Client: The target is a plasmid stabilization protein from the Nitrospinae/Tectomicrobia group: MIPVIFHQDAEAELKEAIAYYERQRAGLGISFQTEVEEAVQLIQQNPRRFPRHHEFGLRGYQTKRFPYTIFYLELDEAAWIVAVAHQRRRPGYWAHRISM

The starting nanobody, numbered sequentially: EVQLQASGGGLVQAGGSLRLSCAASGRTSNIKITAWFRQAPGKEREFVTAIFLPNGSTSYTDSVKGRFTISRDNAKNTVYLEMNSLKPEDTAVYYCATFNLRRGTVSLRPSSFDYWGQGTQVTVSS

Consultant: All structures and binding outcomes here are computed, not measured.

Client: The first candidate has arginine in place of the binder's Lys32, which salt-bridges target Glu77, and histidine in place of Asn55, which grazes target Leu75. Does that help or harm binding?

Consultant: It harms predicted binding. No reliable pose emerges, so the cause is unclear. The starting design remains the baseline.

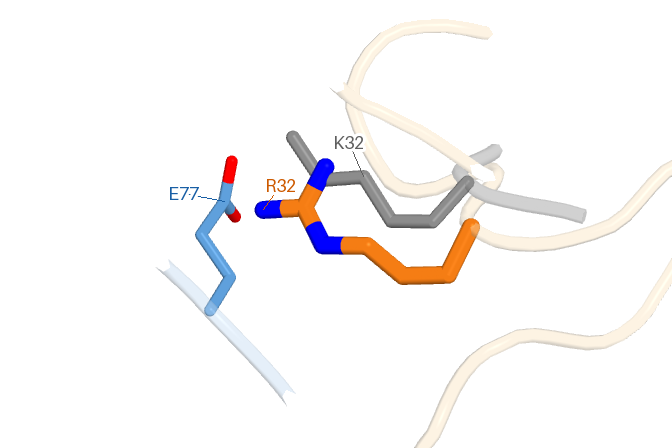
Arginine in place of Lys32, overlaid on the earlier pose near Glu77, with old side chains gray, new ones orange and target residues blue. Each close-up shows one of several predicted models, with close polar atoms joined by dashes; the text counts only contacts that most of the models share.

Client: Next come tyrosine in place of both Ile33 and Arg102, lysine in place of Pro54, and valine in place of Leu101. Ile33 rests on target Ile5 and Trp80, Leu101 on Pro3 and Ile5; the others hardly engage. What happens to the interaction?

Consultant: It is predicted to loosen. The pose is too uncertain to blame any single replacement.

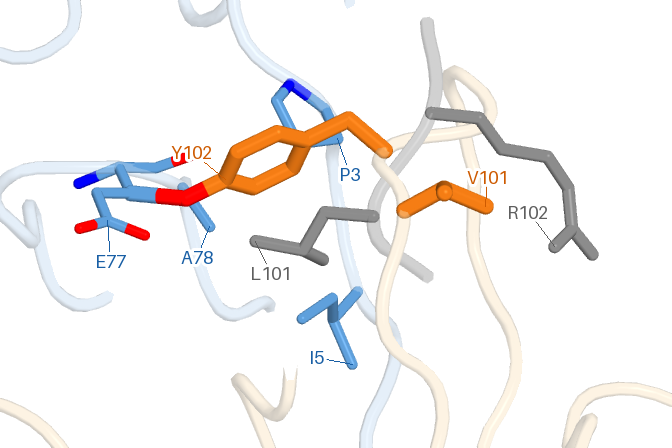
Valine in place of Leu101 and tyrosine in place of Arg102, near target Pro3 and Ile5.

Client: Is binding better or worse with glutamine in place of Ser59, against target Trp80, and isoleucine in place of Val106, whose backbone pairs with target Val4 and Phe6?

Consultant: Better, as modelled, and this becomes the baseline. Gln59 adds target His7, while Ile106 keeps the pairing and touches Ile5. Longer reach may help, though the binder's Leu101 and Leu108 lose some packing.

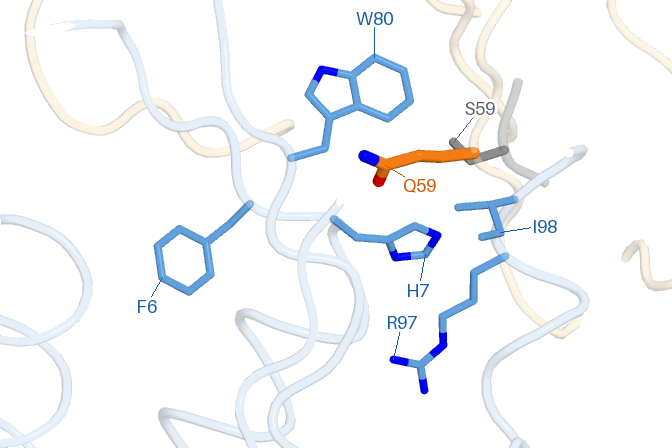
Glutamine in place of Ser59, near target His7 and Trp80.

Client: How would you tag tyrosine in place of Phe52, in CDR2, with serine in place of Thr58? Phe52 lies against target Leu75 and Trp80; Thr58 hydrogen-bonds to target Ser99's backbone.

Consultant: Far better by prediction, so both stay. Tyr52 hydrogen-bonds to target Asp76 and Glu77's backbone, and Ser58 adds backbone pairing with Ser99. A ring bearing a hydroxyl plausibly suits this greasy patch with its polar rim.

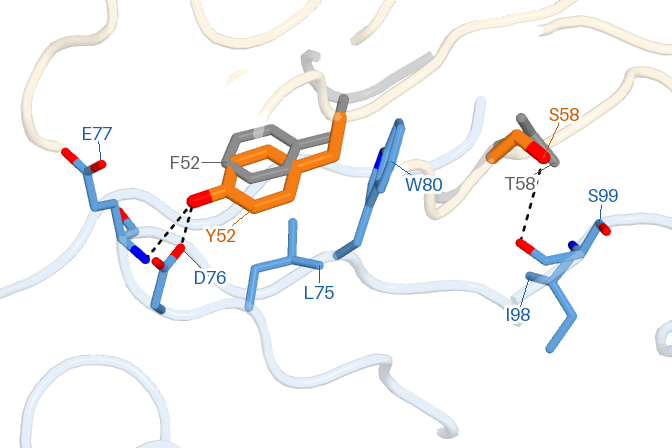
Tyrosine in place of Phe52 and serine in place of Thr58, near target Asp76, Glu77 and Ser99.

Client: Would methionine in place of Thr34, which has no steady partner, and valine in place of Ile106, against target Ile5, destabilise the complex?

Consultant: Yes, that is the prediction. Val106 keeps its backbone bonds but loses Ile5, which may matter here. Met34 makes no steady contact either.

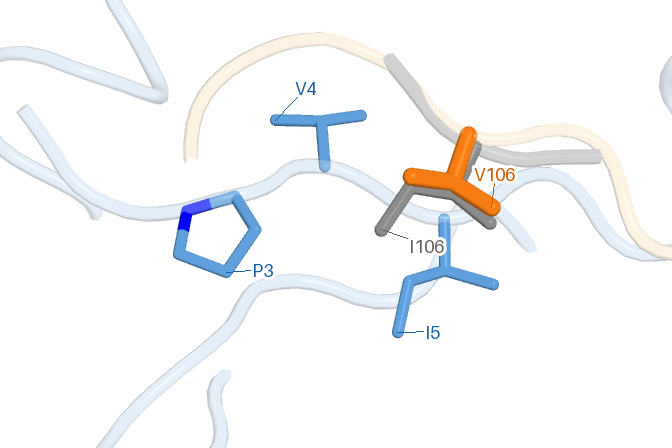
Valine in place of Ile106, near target Val4 and Ile5.

Client: Is binding unaffected by valine in place of Ile51, which brushes target Trp80, and lysine in place of Gly104, backbone-bonded to target Val4?

Consultant: No, predicted binding drops. Both contacts persist, so they don't explain the loss.

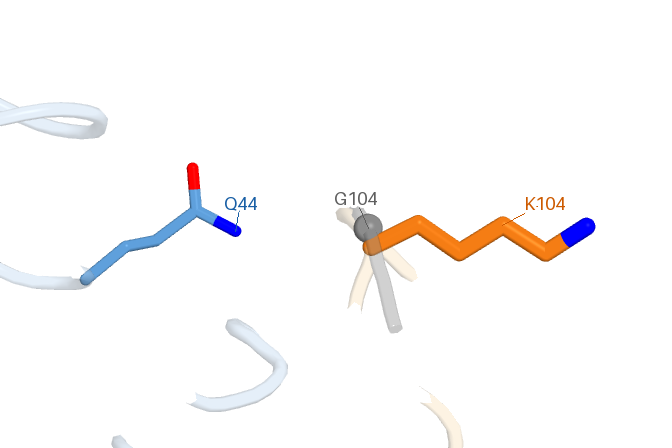
Lysine in place of Gly104, near target Gln44.

Client: Take valine in place of Ile51 again, glycine in place of Arg102, which skims target Pro3, and asparagine in place of Leu108, against target Ile5. Help or harm?

Consultant: Considerable predicted harm. Asn108 pairs with target Phe6's backbone but gives up Ile5, and binder Asp62 loses a salt bridge to target Arg97. A polar amide probably suits Ile5's hydrocarbon surface poorly.

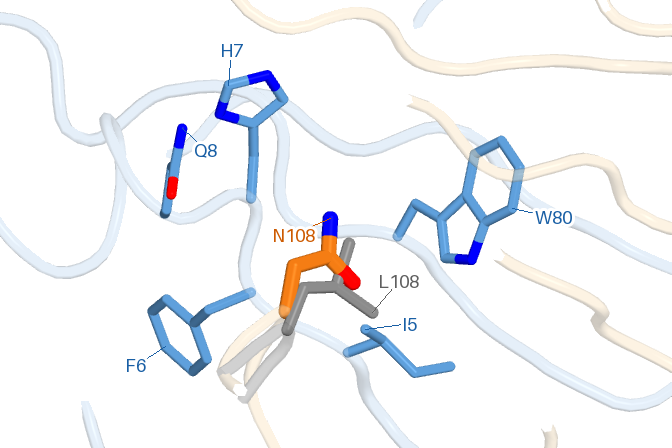
Asparagine in place of Leu108, near target Ile5 and Phe6.

Client: What about asparagine in place of Ser58, glycine in place of Leu101, serine in place of Thr105 and valine in place of Ile106? The outgoing residues meet target Ser99, Pro3 and Glu77, Phe6, and Ile5, respectively.

Consultant: The modelled interaction loosens greatly, with no dependable pose. Trimming several CDR3 side chains together may remove too much packing.

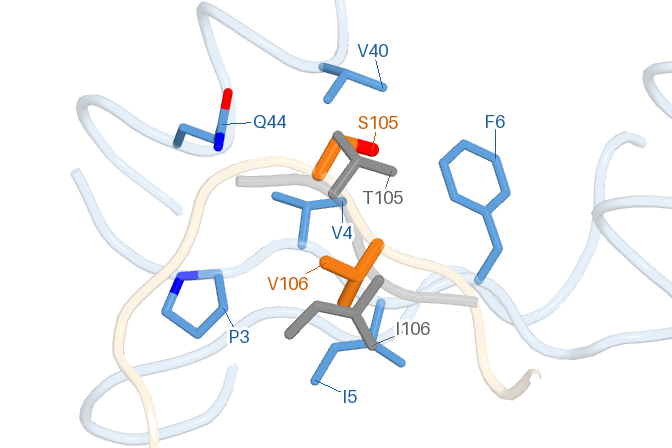
Valine in place of Ile106 and serine in place of Thr105, near target Ile5 and Phe6.

Client: Better or worse with phenylalanine in place of both Ile51 and Tyr52, and valine in place of Leu108? Ile51 grazes target Trp80, Tyr52 bonds to Asp76 and Glu77, and Leu108 touches Ile5.

Consultant: Much worse, by prediction. The binder cannot be placed with confidence, though the missing hydroxyl is one suspect.

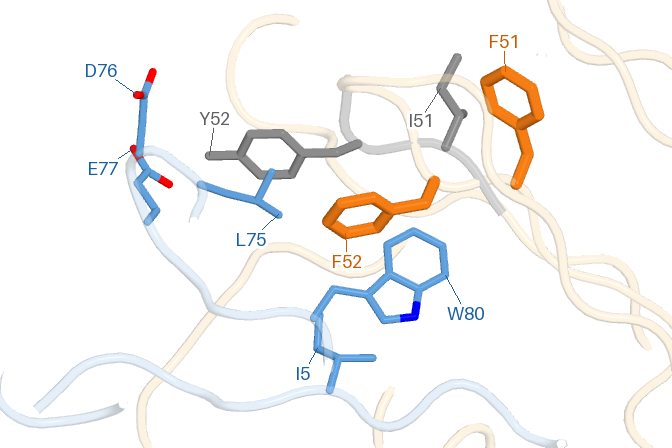
Phenylalanine in place of Tyr52 and Ile51, near target Asp76 and Trp80.

Client: Tag this one: asparagine in place of that same Tyr52, glutamate in place of Arg102, near target Pro3, and tyrosine in place of Ser107, which brushes target Phe6 and Glu11.

Consultant: Far worse, as computed. Tyr107 settles against Phe6 and Glu11, but Glu102 has no steady partner, and Asn52 touches Leu75 and Trp80 without tyrosine's hydrogen bonds. It is probably too short to make them.

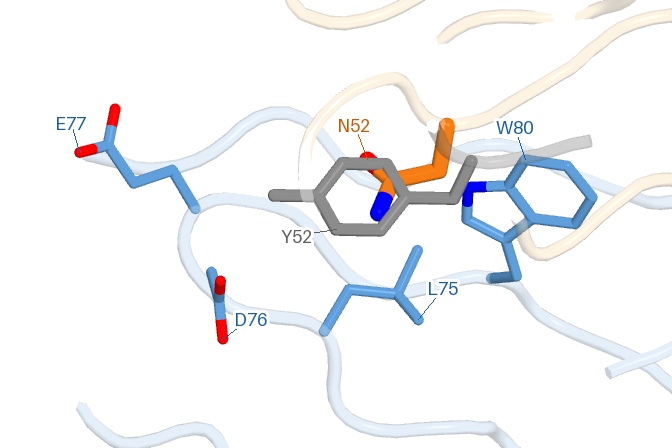
Asparagine in place of Tyr52, near target Leu75, Asp76 and Trp80.

Client: Would leucine in place of Ala50, against target Trp80, and aspartate in place of Tyr52, bonded to Asp76 and Glu77, destabilise the complex?

Consultant: Yes, severely in the prediction, leaving no trustworthy pose. Aspartate might repel those acidic target residues, and leucine might crowd Trp80.

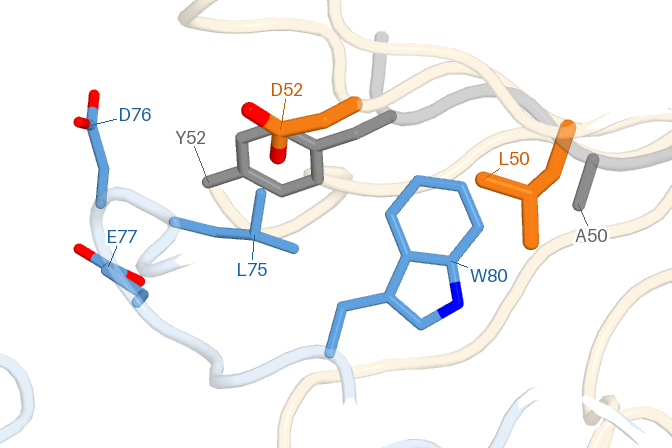
Aspartate in place of Tyr52 and leucine in place of Ala50, near target Asp76, Glu77 and Trp80.

Client: Consider aspartate in place of Asn55, serine in place of Gln59, glycine in place of Arg103 and phenylalanine in place of Ser107. Gln59 touches target His7, Trp80 and Ile98; the others skim Leu75, Met1 and Pro3, and Phe6 and Glu11, respectively. Is binding unaffected?

Consultant: No, predicted binding rises, giving a new baseline. Of Gln59's partners Ser59 keeps only Trp80, while Asp55 and Gly103 hardly engage. Phe107 lies against Phe6 and Glu11, and that aromatic packing may drive the gain.

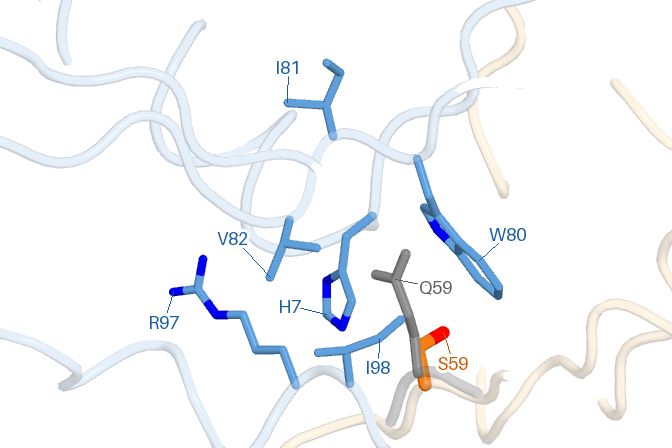
Serine in place of Gln59, near target His7, Trp80 and Ile98.

Client: Now serine in place of Gly104, tryptophan in place of Phe107, isoleucine in place of Leu108 and histidine in place of Arg109. Gly104 pairs with target Val4, Phe107 covers Phe6 and Glu11, Leu108 touches Ile5 and Trp80, and Arg109 salt-bridges Glu11. Help or harm?

Consultant: Harm, as modelled. Ser104 adds a backbone bond to target Gln44 and Trp107 reaches Leu14, but Ile108 loses Trp80 and His109 trades the salt bridge for a hydrogen bond. The losses presumably outweigh the gains.

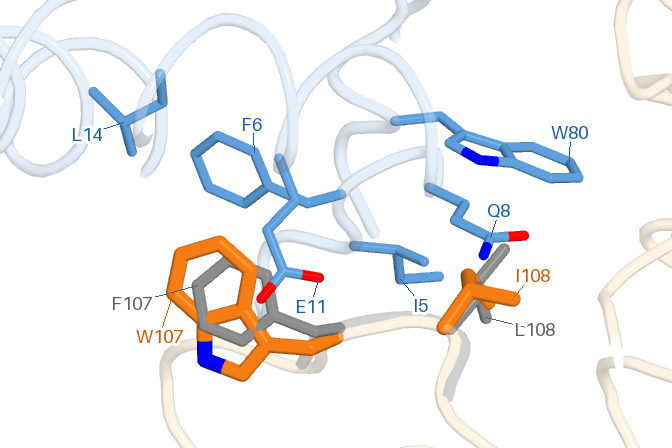
Isoleucine in place of Leu108 and tryptophan in place of Phe107, near target Leu14 and Trp80.

Client: What follows from leucine in place of both Ile33 and Ser57, with valine in place of Ile106? Ile33 and Ile106 touch target Ile5; Ser57 only grazes the patch around Leu73, Leu75, Trp80 and Met100.

Consultant: The predicted interaction tightens, and all are kept. Leu57 nestles into that hydrophobic patch and Leu33 adds Trp80, probably burying more nonpolar surface. Val106 retains Ile5 this time, so isoleucine seems dispensable.

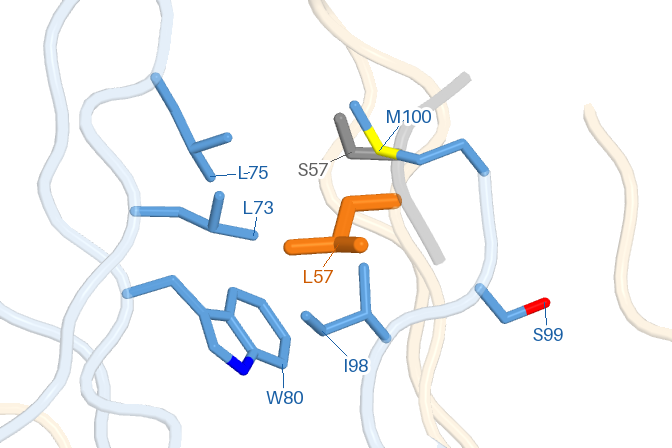
Leucine in place of Ser57, near target Leu73, Leu75, Trp80 and Met100.

Client: Better or worse with phenylalanine in place of Tyr52, tyrosine in place of Gly103 and serine in place of Phe107? Tyr52 now bonds to the backbone of target Asp76 and Glu77, Gly103 skims the target's N-terminus, and Phe107 covers Phe6, Glu11 and Leu14.

Consultant: Far worse, the prediction says. Tyr103 gains target Met1, but Phe52 lacks the hydrogen bonds and Ser107 makes only glancing contact. Either loss could be responsible.

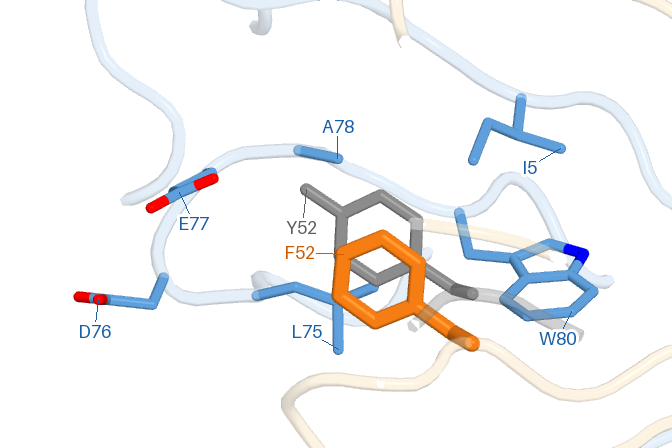
Phenylalanine in place of Tyr52, near target Leu75, Asp76 and Glu77.

Client: How would you tag methionine in place of the partnerless Thr34, valine in place of Phe99, against target Pro3, and isoleucine in place of Thr105, against target Phe6?

Consultant: Better, as computed, so these carry forward. Met34 and Val99 have no steady partners, while Ile105 spans target Phe6 and Val40. Swapping a hydroxyl for hydrocarbon likely suits that nonpolar spot.

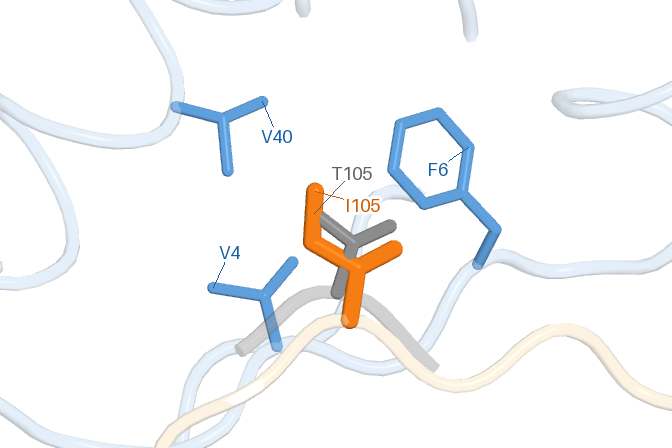
Isoleucine in place of Thr105, near target Phe6 and Val40.

Client: Which design is best overall?

Consultant: That last candidate, confidently posed and predicted to bind far better than the start: EVQLQASGGGLVQAGGSLRLSCAASGRTSNIKLMAWFRQAPGKEREFVTAIYLPDGLSSYTDSVKGRFTISRDNAKNTVYLEMNSLKPEDTAVYYCATVNLRGGIVFLRPSSFDYWGQGTQVTVSS

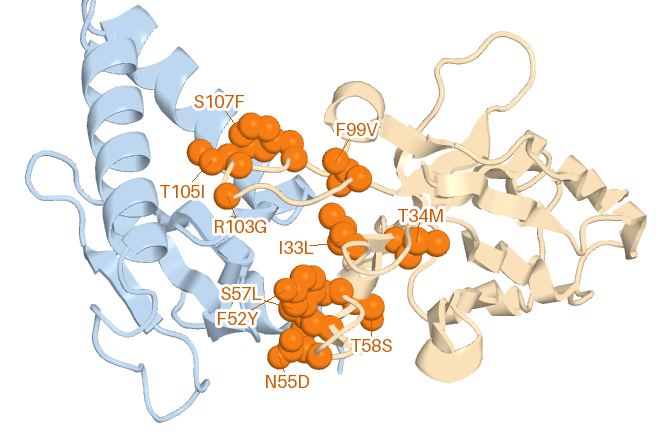
The final complex, with the target pale blue, the binder pale orange and changed side chains as orange spheres.

Client: What does this target want from a binder?

Consultant: The predictions favor CDR3 backbone pairing, from binder positions 104 and 106 to target Val4 and Phe6, supported by hydrophobic side chains: isoleucine at 105, phenylalanine at 107 and leucine at 108. Around target Ile5, Leu75 and Trp80, they favor leucines at 33 and 57, and tyrosine at 52 for packing plus hydrogen bonding. Binder Ser58 pairs with target Ser99, while binder Lys32 and Arg109 offer positive charge to Glu77 and Glu11.

They disfavor replacing Tyr52 or Leu108, shrinking Leu101, and adding a side chain at Gly104. Every candidate combines replacements, so these individual preferences remain inferences.